# Single substitutions in a minibinder against phosphoserine phosphatase

Target, phosphoserine phosphatase: MKIKLIFFDMEGTLFRKACRDSKGNTAPSAWTLLAEHLGPKACEEEDYTKDKWNNSEYSGYVEWMEDTIKIFQKYGLDKKFFDKVMNSIEYHPGVKESFEELRKKGYKTALISGGFKAQADRALKDLRISHAFAACEFLWDDKEKLVHWNLLPCDYEGKLDFMKLIMKEHGLRKDECAFVGDGINDIPFAKAVGLSIAFNGAPELQKASTHSINQEEGKEDFRAVLKFL

Starting binder, 85 residues: SEELIRAQRKIVEELKKIFKKIKEIVKKGPTEEFKKNGGKILEEYDKRIDALEDEAFKIGMNPEIYPLLVTVNYLSPLSKDILAQ

Here is the predicted structure of the unmutated complex.
């Protein structure tokens, strides 16, 4: 079995989760970080969308995103704040070096994320990724106010639809594909590939993955992934 | 080539037409007239989506076709659930 294509999650895997929520905890996603920047009322309303998701009150991930985006619009998210948040998120140490090594070894790479297109586009450019899809693209008016958005179902089982199309394009079998991620939302993906690596991931993802990397918080180094590739 | 780009554009336009109709059902609900035969129509859309996917892989995929295919496959079961109540 030879791996030819490697799929990556974005937040927590390529990028650090170094932001904090309103309670001082490490924020689980850039979505929560945006709500935090908009203030405590926005955070409270964003928390309610998470409760609704956990209670299965949304028909799918796109509908959850739309509710959250309407909160952002209500509380005045503008392009300046959005760009500031997106630019504040750093890669894990070793990510850029690792992608250079992956290219030297002839791997193709793909990124499929439930996050923002702006962040995924940065990773696509910096890491020279072959395919990148992200769940949310914001559109701004000439006063830099949020007026439209484009949404893709790039989370949970929806990520598998992108994987299947990419595999079909390259004529690849599941055992020729790898996945690297950190969250429970990636369990279906980890089970669908021939080699999966939980990178400082949730215990449930580790159980579903071929390999696990567990590093001390704040000392993460992505180069550890290379020993399995 | 220009021939390849035109063929890909035709696939994009057909997928966009299907997307628009399914999205209207998901966001606004089916019309009373659509409820009469909507199940058959949604199954025909699935068959057409599959055919367009096969054609896209034969002639060449591009970054515009991927999101459309995934999005229509995401919306199609939602539209069927809404139609069935």

The site on the target combines helical residues (including Asp161, Phe162, Leu165, Ile166, Lys168 and Glu169), strand residues (including His131, Ala132, Phe133 and Leu152), the loop residue Pro153 and the stretch from Ser59 to Glu63. All structures and binding effects described here are computed, not measured. Each mutant is compared with the reference, the best design up to that point, which is initially the starting binder.

## Mutant 1: V70M

V70M, in binder helix 3, lowers computed binding. Methionine is longer and more flexible than valine, but neither design can be placed reliably on the target, so contacts do not explain the loss.

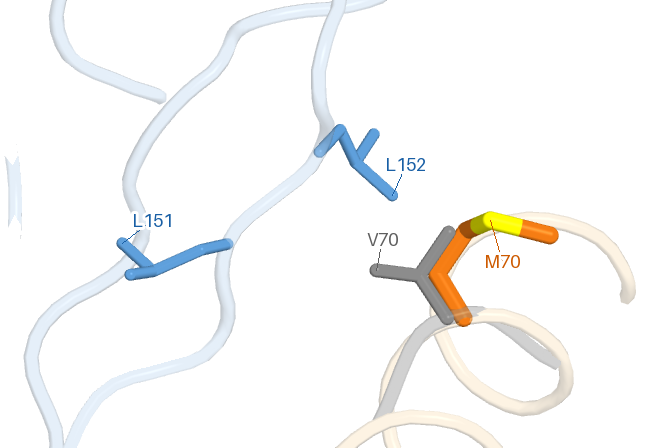
V70M near target Leu151 and Leu152, with the old side chain (gray) overlaid on the mutant's pose, the new one orange and target residues blue. Only one of the repeated predictions is pictured each time, with dashes for its possible hydrogen bonds; the text counts only contacts that most of the models share.

## Mutant 2: P67E

With P67E in helix 3, the binder is predicted to bind more weakly. A flexible acid replaces the rigid proline ring. The binding mode is uncertain before and after, and the substitution is set aside.

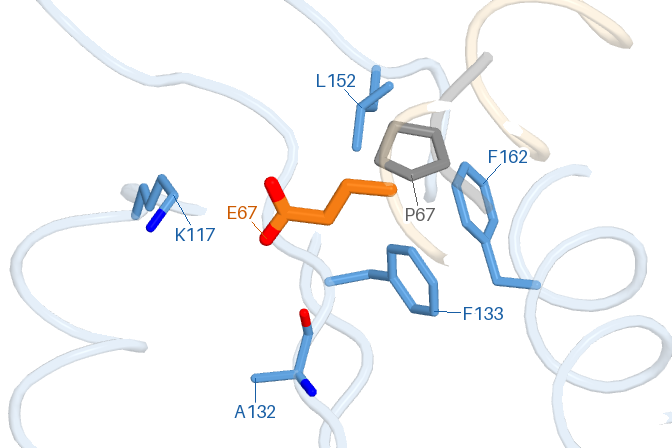
P67E with target Lys117, Ala132, Phe133, Leu152 and Phe162.

## Mutant 3: N73Y

N73Y makes binding less likely, by the model. A small amide in helix 3 becomes a large aromatic side chain, with no dependable structure of the complex to show what either touches.

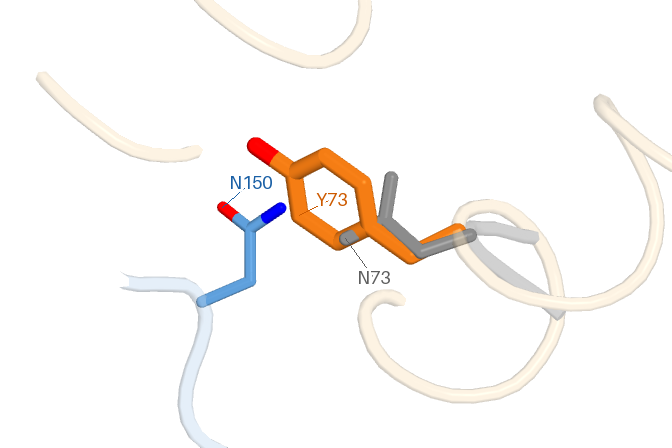
N73Y near target Asn150, with the reference overlaid on the mutant's pose.

## Mutant 4: F57R

F57R, in helix 2, sends computed binding down. Trading a hydrophobic ring for a positive charge may remove useful nonpolar surface, although the placement of both designs is too uncertain to confirm this.

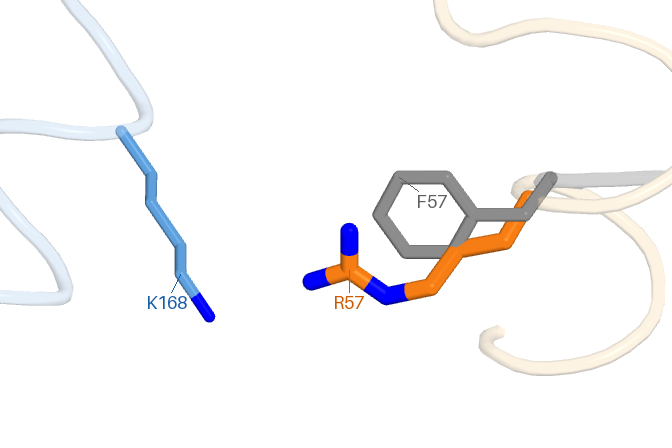
F57R near target Lys168, with the reference overlaid on the mutant's pose.

## Mutant 5: V26I

The V26I mutant is predicted to bind more weakly. Isoleucine adds one carbon to a branched side chain in helix 1. The complex stays poorly defined, leaving the cause open.

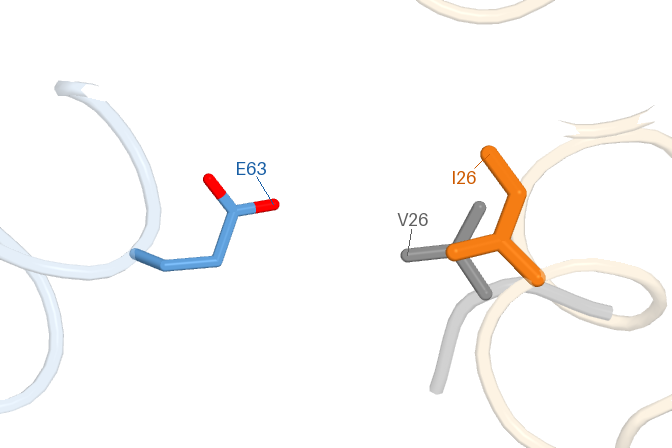
V26I with target Glu63.

## Mutant 6: E53D

With E53D, computed binding goes down. Aspartate keeps the negative charge in helix 2 on a shorter side chain, so reach or helix stability may matter, but no reliable contacts are available to tell.

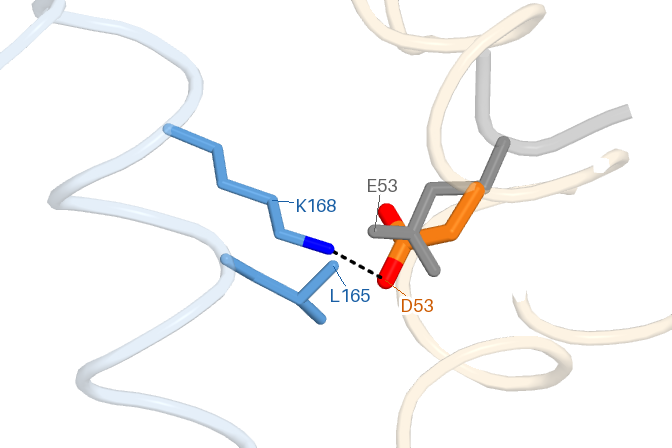
E53D with target Leu165 and Lys168.

## Mutant 7: L78P

L78P leaves the design less likely to bind, by the model. Proline lacks a backbone amide hydrogen and may distort helix 3, an inference from chemistry alone because the binding mode remains unresolved. The starting binder is still the reference.

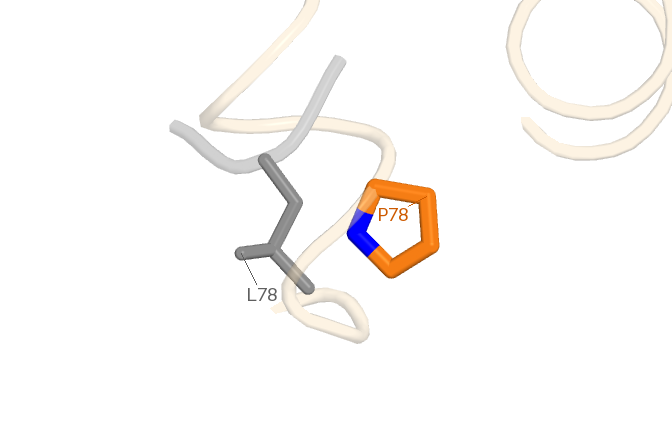
L78P with the reference overlaid on the mutant's pose and no target residue close enough to draw.

## Mutant 8: P63Q

With P63Q in helix 3, computed binding goes up. The binder now adopts a defined position, in which its Gln63 grazes target His131 and Phe133. Such light contact suggests that freeing the backbone from proline may matter as much as the new amide. This mutant becomes the reference.

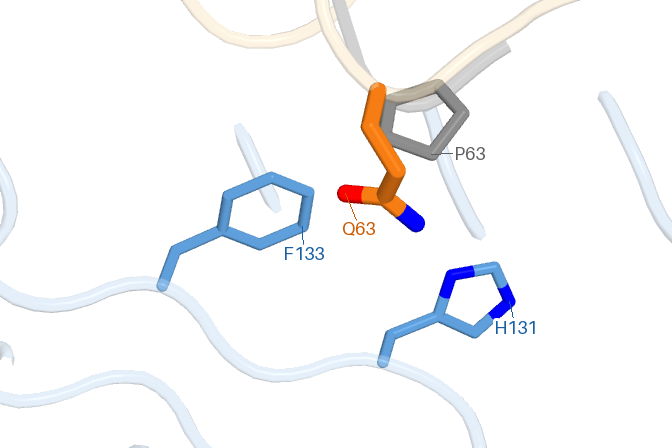
P63Q with target His131 and Phe133.

## Mutant 9: N73Y

N73Y, now added to P63Q, is predicted to bind far more weakly. Binder Asn73 makes no persistent contact with the target, yet with tyrosine the complex loses its defined arrangement. The ring may be too bulky here, since no lost asparagine contact accounts for the result.

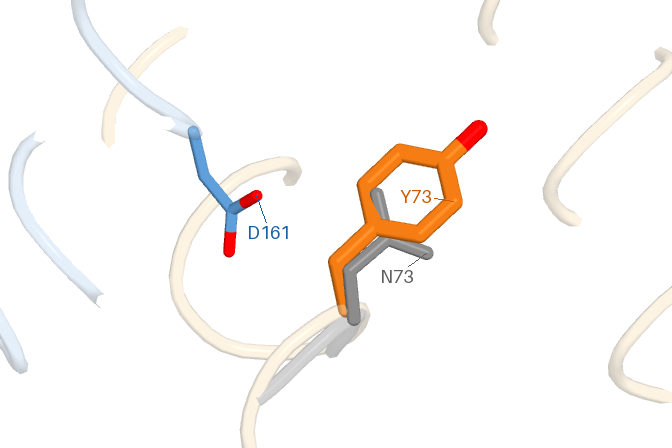
N73Y near target Asp161, with the mutant overlaid on the reference pose.

## Mutant 10: P77N

The P77N mutant is predicted to bind more tightly. Neither residue at this helix 3 position touches the target consistently, but binder Pro67 gains contact with target Phe162. The effect appears indirect, perhaps because the helix seats better without this proline. P63Q+P77N becomes the reference.

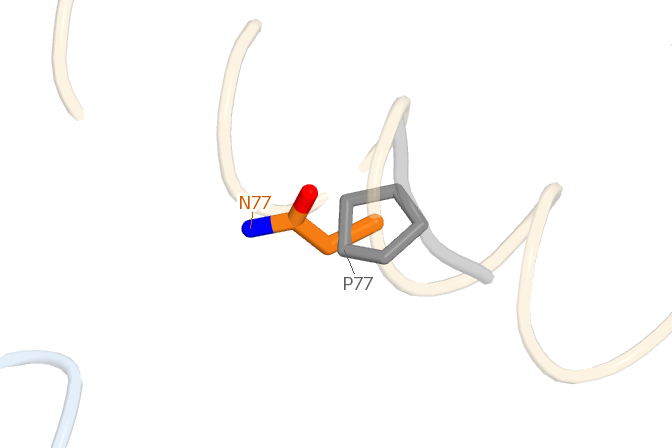
P77N, with no target residue close enough to draw.

## Mutant 11: N73Y

When N73Y is added to P63Q+P77N, computed binding falls sharply. Binder Asn73 again has no stable partner on the target, and the tyrosine mutant again cannot be placed with confidence. Removing the proline a turn away evidently does not make the ring acceptable.

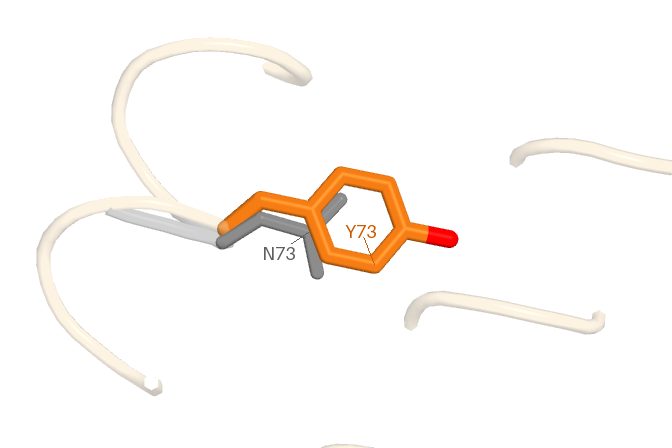
N73Y overlaid on the reference pose, with no target residue close enough to draw.

## Mutant 12: F57W

F57W makes the design far less likely to bind, by the model. Binder Phe57 lies against target Leu165, Lys168 and Glu169, where a phenyl ring can cover both the leucine and the nonpolar stems of the charged residues. With tryptophan, the binding mode becomes uncertain, suggesting that ring size and shape matter as well as aromatic character.

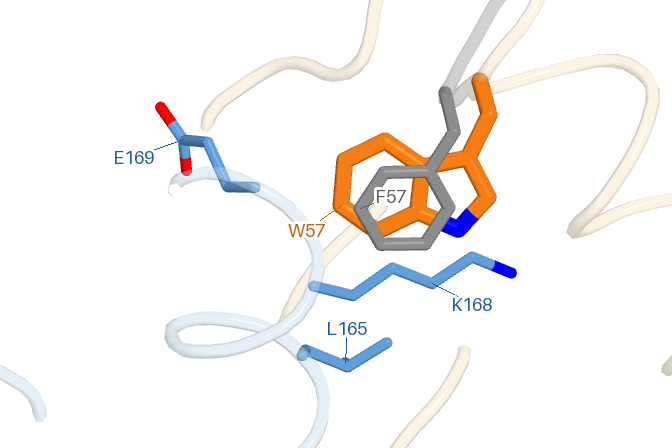
F57W with target Leu165, Lys168 and Glu169.

## Mutant 13: F57D

The F57D mutant is predicted to bind much more weakly. Aspartate keeps none of the ring's contacts with target Leu165, Lys168 and Glu169, and the binder sits differently. A short, charged side chain probably cannot replace that nonpolar packing, even with a lysine nearby. Binder Phe57 is retained.

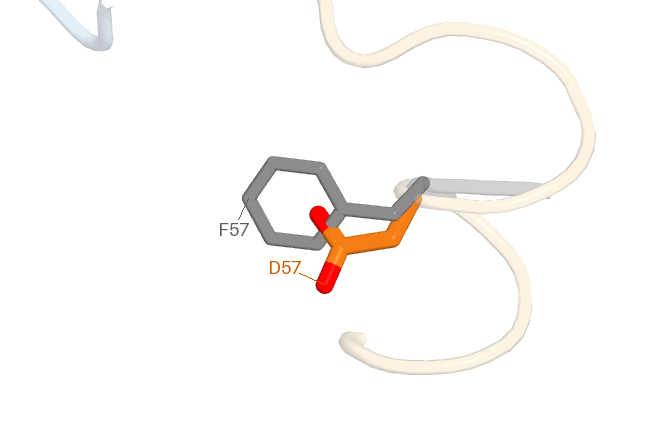
F57D with the reference overlaid on the mutant's pose and no target residue close enough to draw.

## Mutant 14: P67E

When P67E is added to P63Q+P77N, computed binding rises sharply. Binder Pro67 touches target Phe133, Leu152 and Phe162, and glutamate keeps the first two, presumably through its methylene groups. Farther along helix 3, binder Asn73 gains a hydrogen bond to target Asp161, and binder Tyr74 gains contact with target Gly60.

The glutamate forms no salt bridge with the target, so the benefit may come from a better seated helix. The same substitution is unfavorable in the starting binder, which suggests that it depends on one or both earlier proline replacements. P63Q+P67E+P77N becomes the reference.

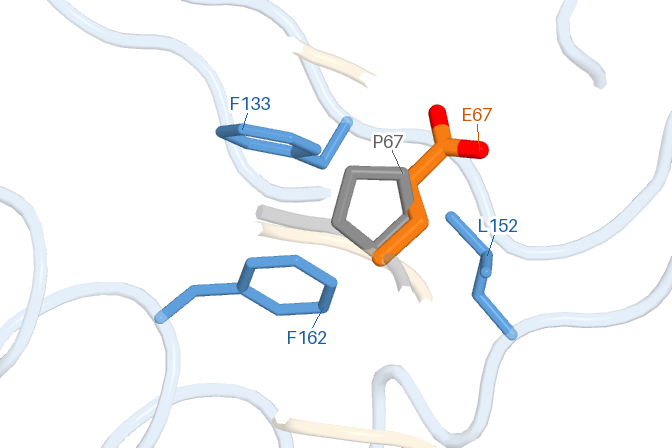
P67E with target Phe133, Leu152 and Phe162.

## Mutant 15: V70A

V70A leaves computed binding about the same. Binder Val70 rests against target Pro153, Asp161 and Phe162, and alanine keeps the latter two. Binder Tyr74 exchanges contact with target Gly60 for Gly158, binder Met61 leaves target Glu169, and binder Asn73 loses its hydrogen bond to target Asp161. The interface seems to absorb a smaller side chain by readjusting. The reference keeps valine.

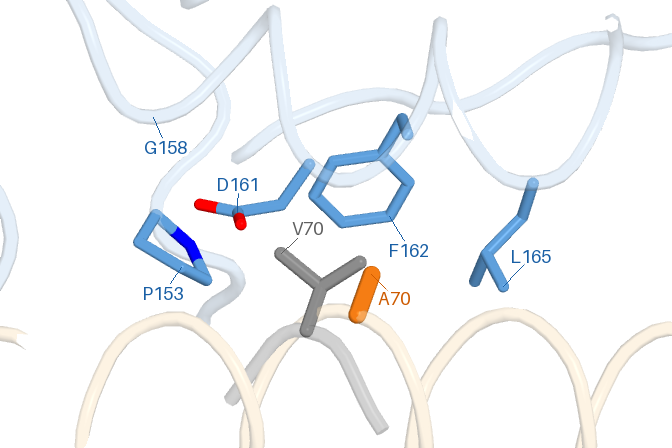
V70A with target Pro153, Gly158, Asp161, Phe162 and Leu165.

## Mutant 16: V70F

With V70F, the binder is predicted to bind far more weakly. Phenylalanine touches target Asp161 and Phe162 but loses Pro153. Binder Leu69, Asn73 and Tyr74 also lose their contacts with target Leu165, Asp161 and Gly60, respectively. Alanine gives up several of the same contacts at little cost, so the likelier cause is bulk that pushes helix 3 out of place.

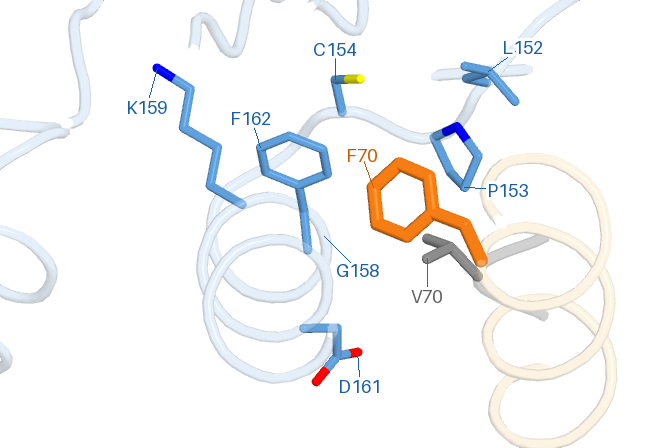
V70F with surrounding target residues, including Pro153, Gly158, Asp161 and Phe162.

## Mutant 17: F57K

F57K drives computed binding far down. The contacts of binder Phe57 with target Leu165, Lys168 and Glu169 disappear, lysine finds no lasting partner, and the binder adopts another pose. Together with the arginine, aspartate and tryptophan results, this points to a need for a nonpolar group of about phenylalanine's size.

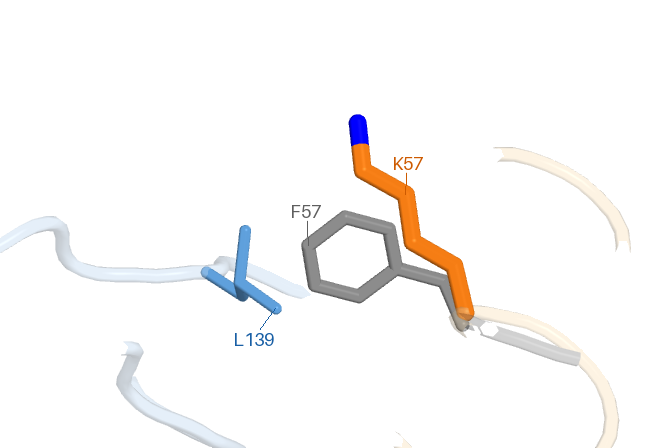
F57K near target Leu139, with the reference overlaid on the mutant's pose.

## Mutant 18: Y66A

Y66A, in helix 3, makes binding much less likely, by the model. Binder Tyr66 spans target His131, Phe133, Leu165, Ile166 and Glu169, with a hydrogen bond to that glutamate, whereas alanine reaches only Phe133. In helix 2, binder Glu53 and Asp54 lose their salt bridges to target Lys168, and Glu53 also leaves target Leu165. The tyrosine thus appears to anchor the binder across the target's strand and helix. The reference is unchanged.

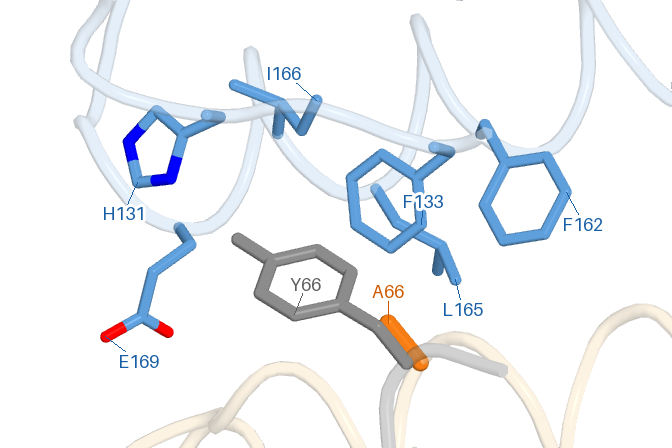
Y66A with target His131, Phe133, Phe162, Leu165, Ile166 and Glu169.

## P63Q+P67E+P77N

The best design overall is P63Q+P67E+P77N: SEELIRAQRKIVEELKKIFKKIKEIVKKGPTEEFKKNGGKILEEYDKRIDALEDEAFKIGMNQEIYELLVTVNYLSNLSKDILAQ

It is predicted to bind far more tightly than the starting binder, and its interface is modelled with confidence.

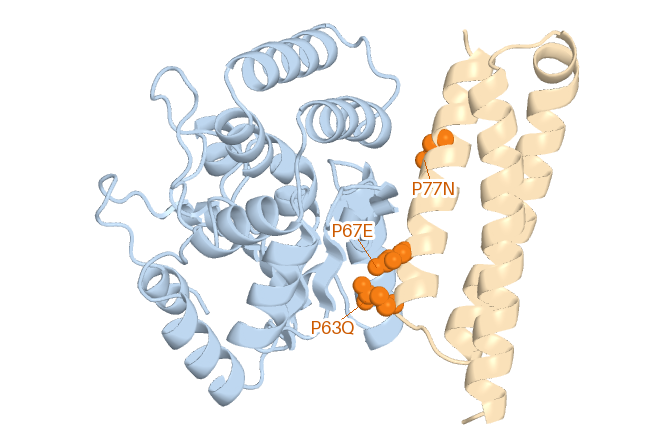
The final complex, with the target pale blue, the binder pale orange and the side chains changed by P63Q+P67E+P77N as orange spheres.

## What the target wants from a binder

The predictions favor two aromatic anchors on the binder: Phe57 against target Leu165, Lys168 and Glu169, and Tyr66 bridging target Phe133 and Leu165 while hydrogen bonding to Glu169. They favor a small side chain, valine or alanine, at binder position 70, facing target Asp161 and Phe162.

Polar contacts accompany this core in the model. Binder Glu53 and Asp54 pair with target Lys168, binder Gln63 hydrogen bonds to the backbone of target Ala132, and binder Asn73 to target Asp161. Binder Tyr74 hydrogen bonds to target Glu63 and the backbone of Tyr61 and Val62, although no mutant tests it directly.

Along binder helix 3, the predictions favor Gln63, Glu67 and Asn77 over prolines, with glutamate helping only in the background that carries the other two. They disfavor proline at binder position 78, charge or tryptophan at 57, truncation at 66, methionine or phenylalanine at 70, and tyrosine at 73.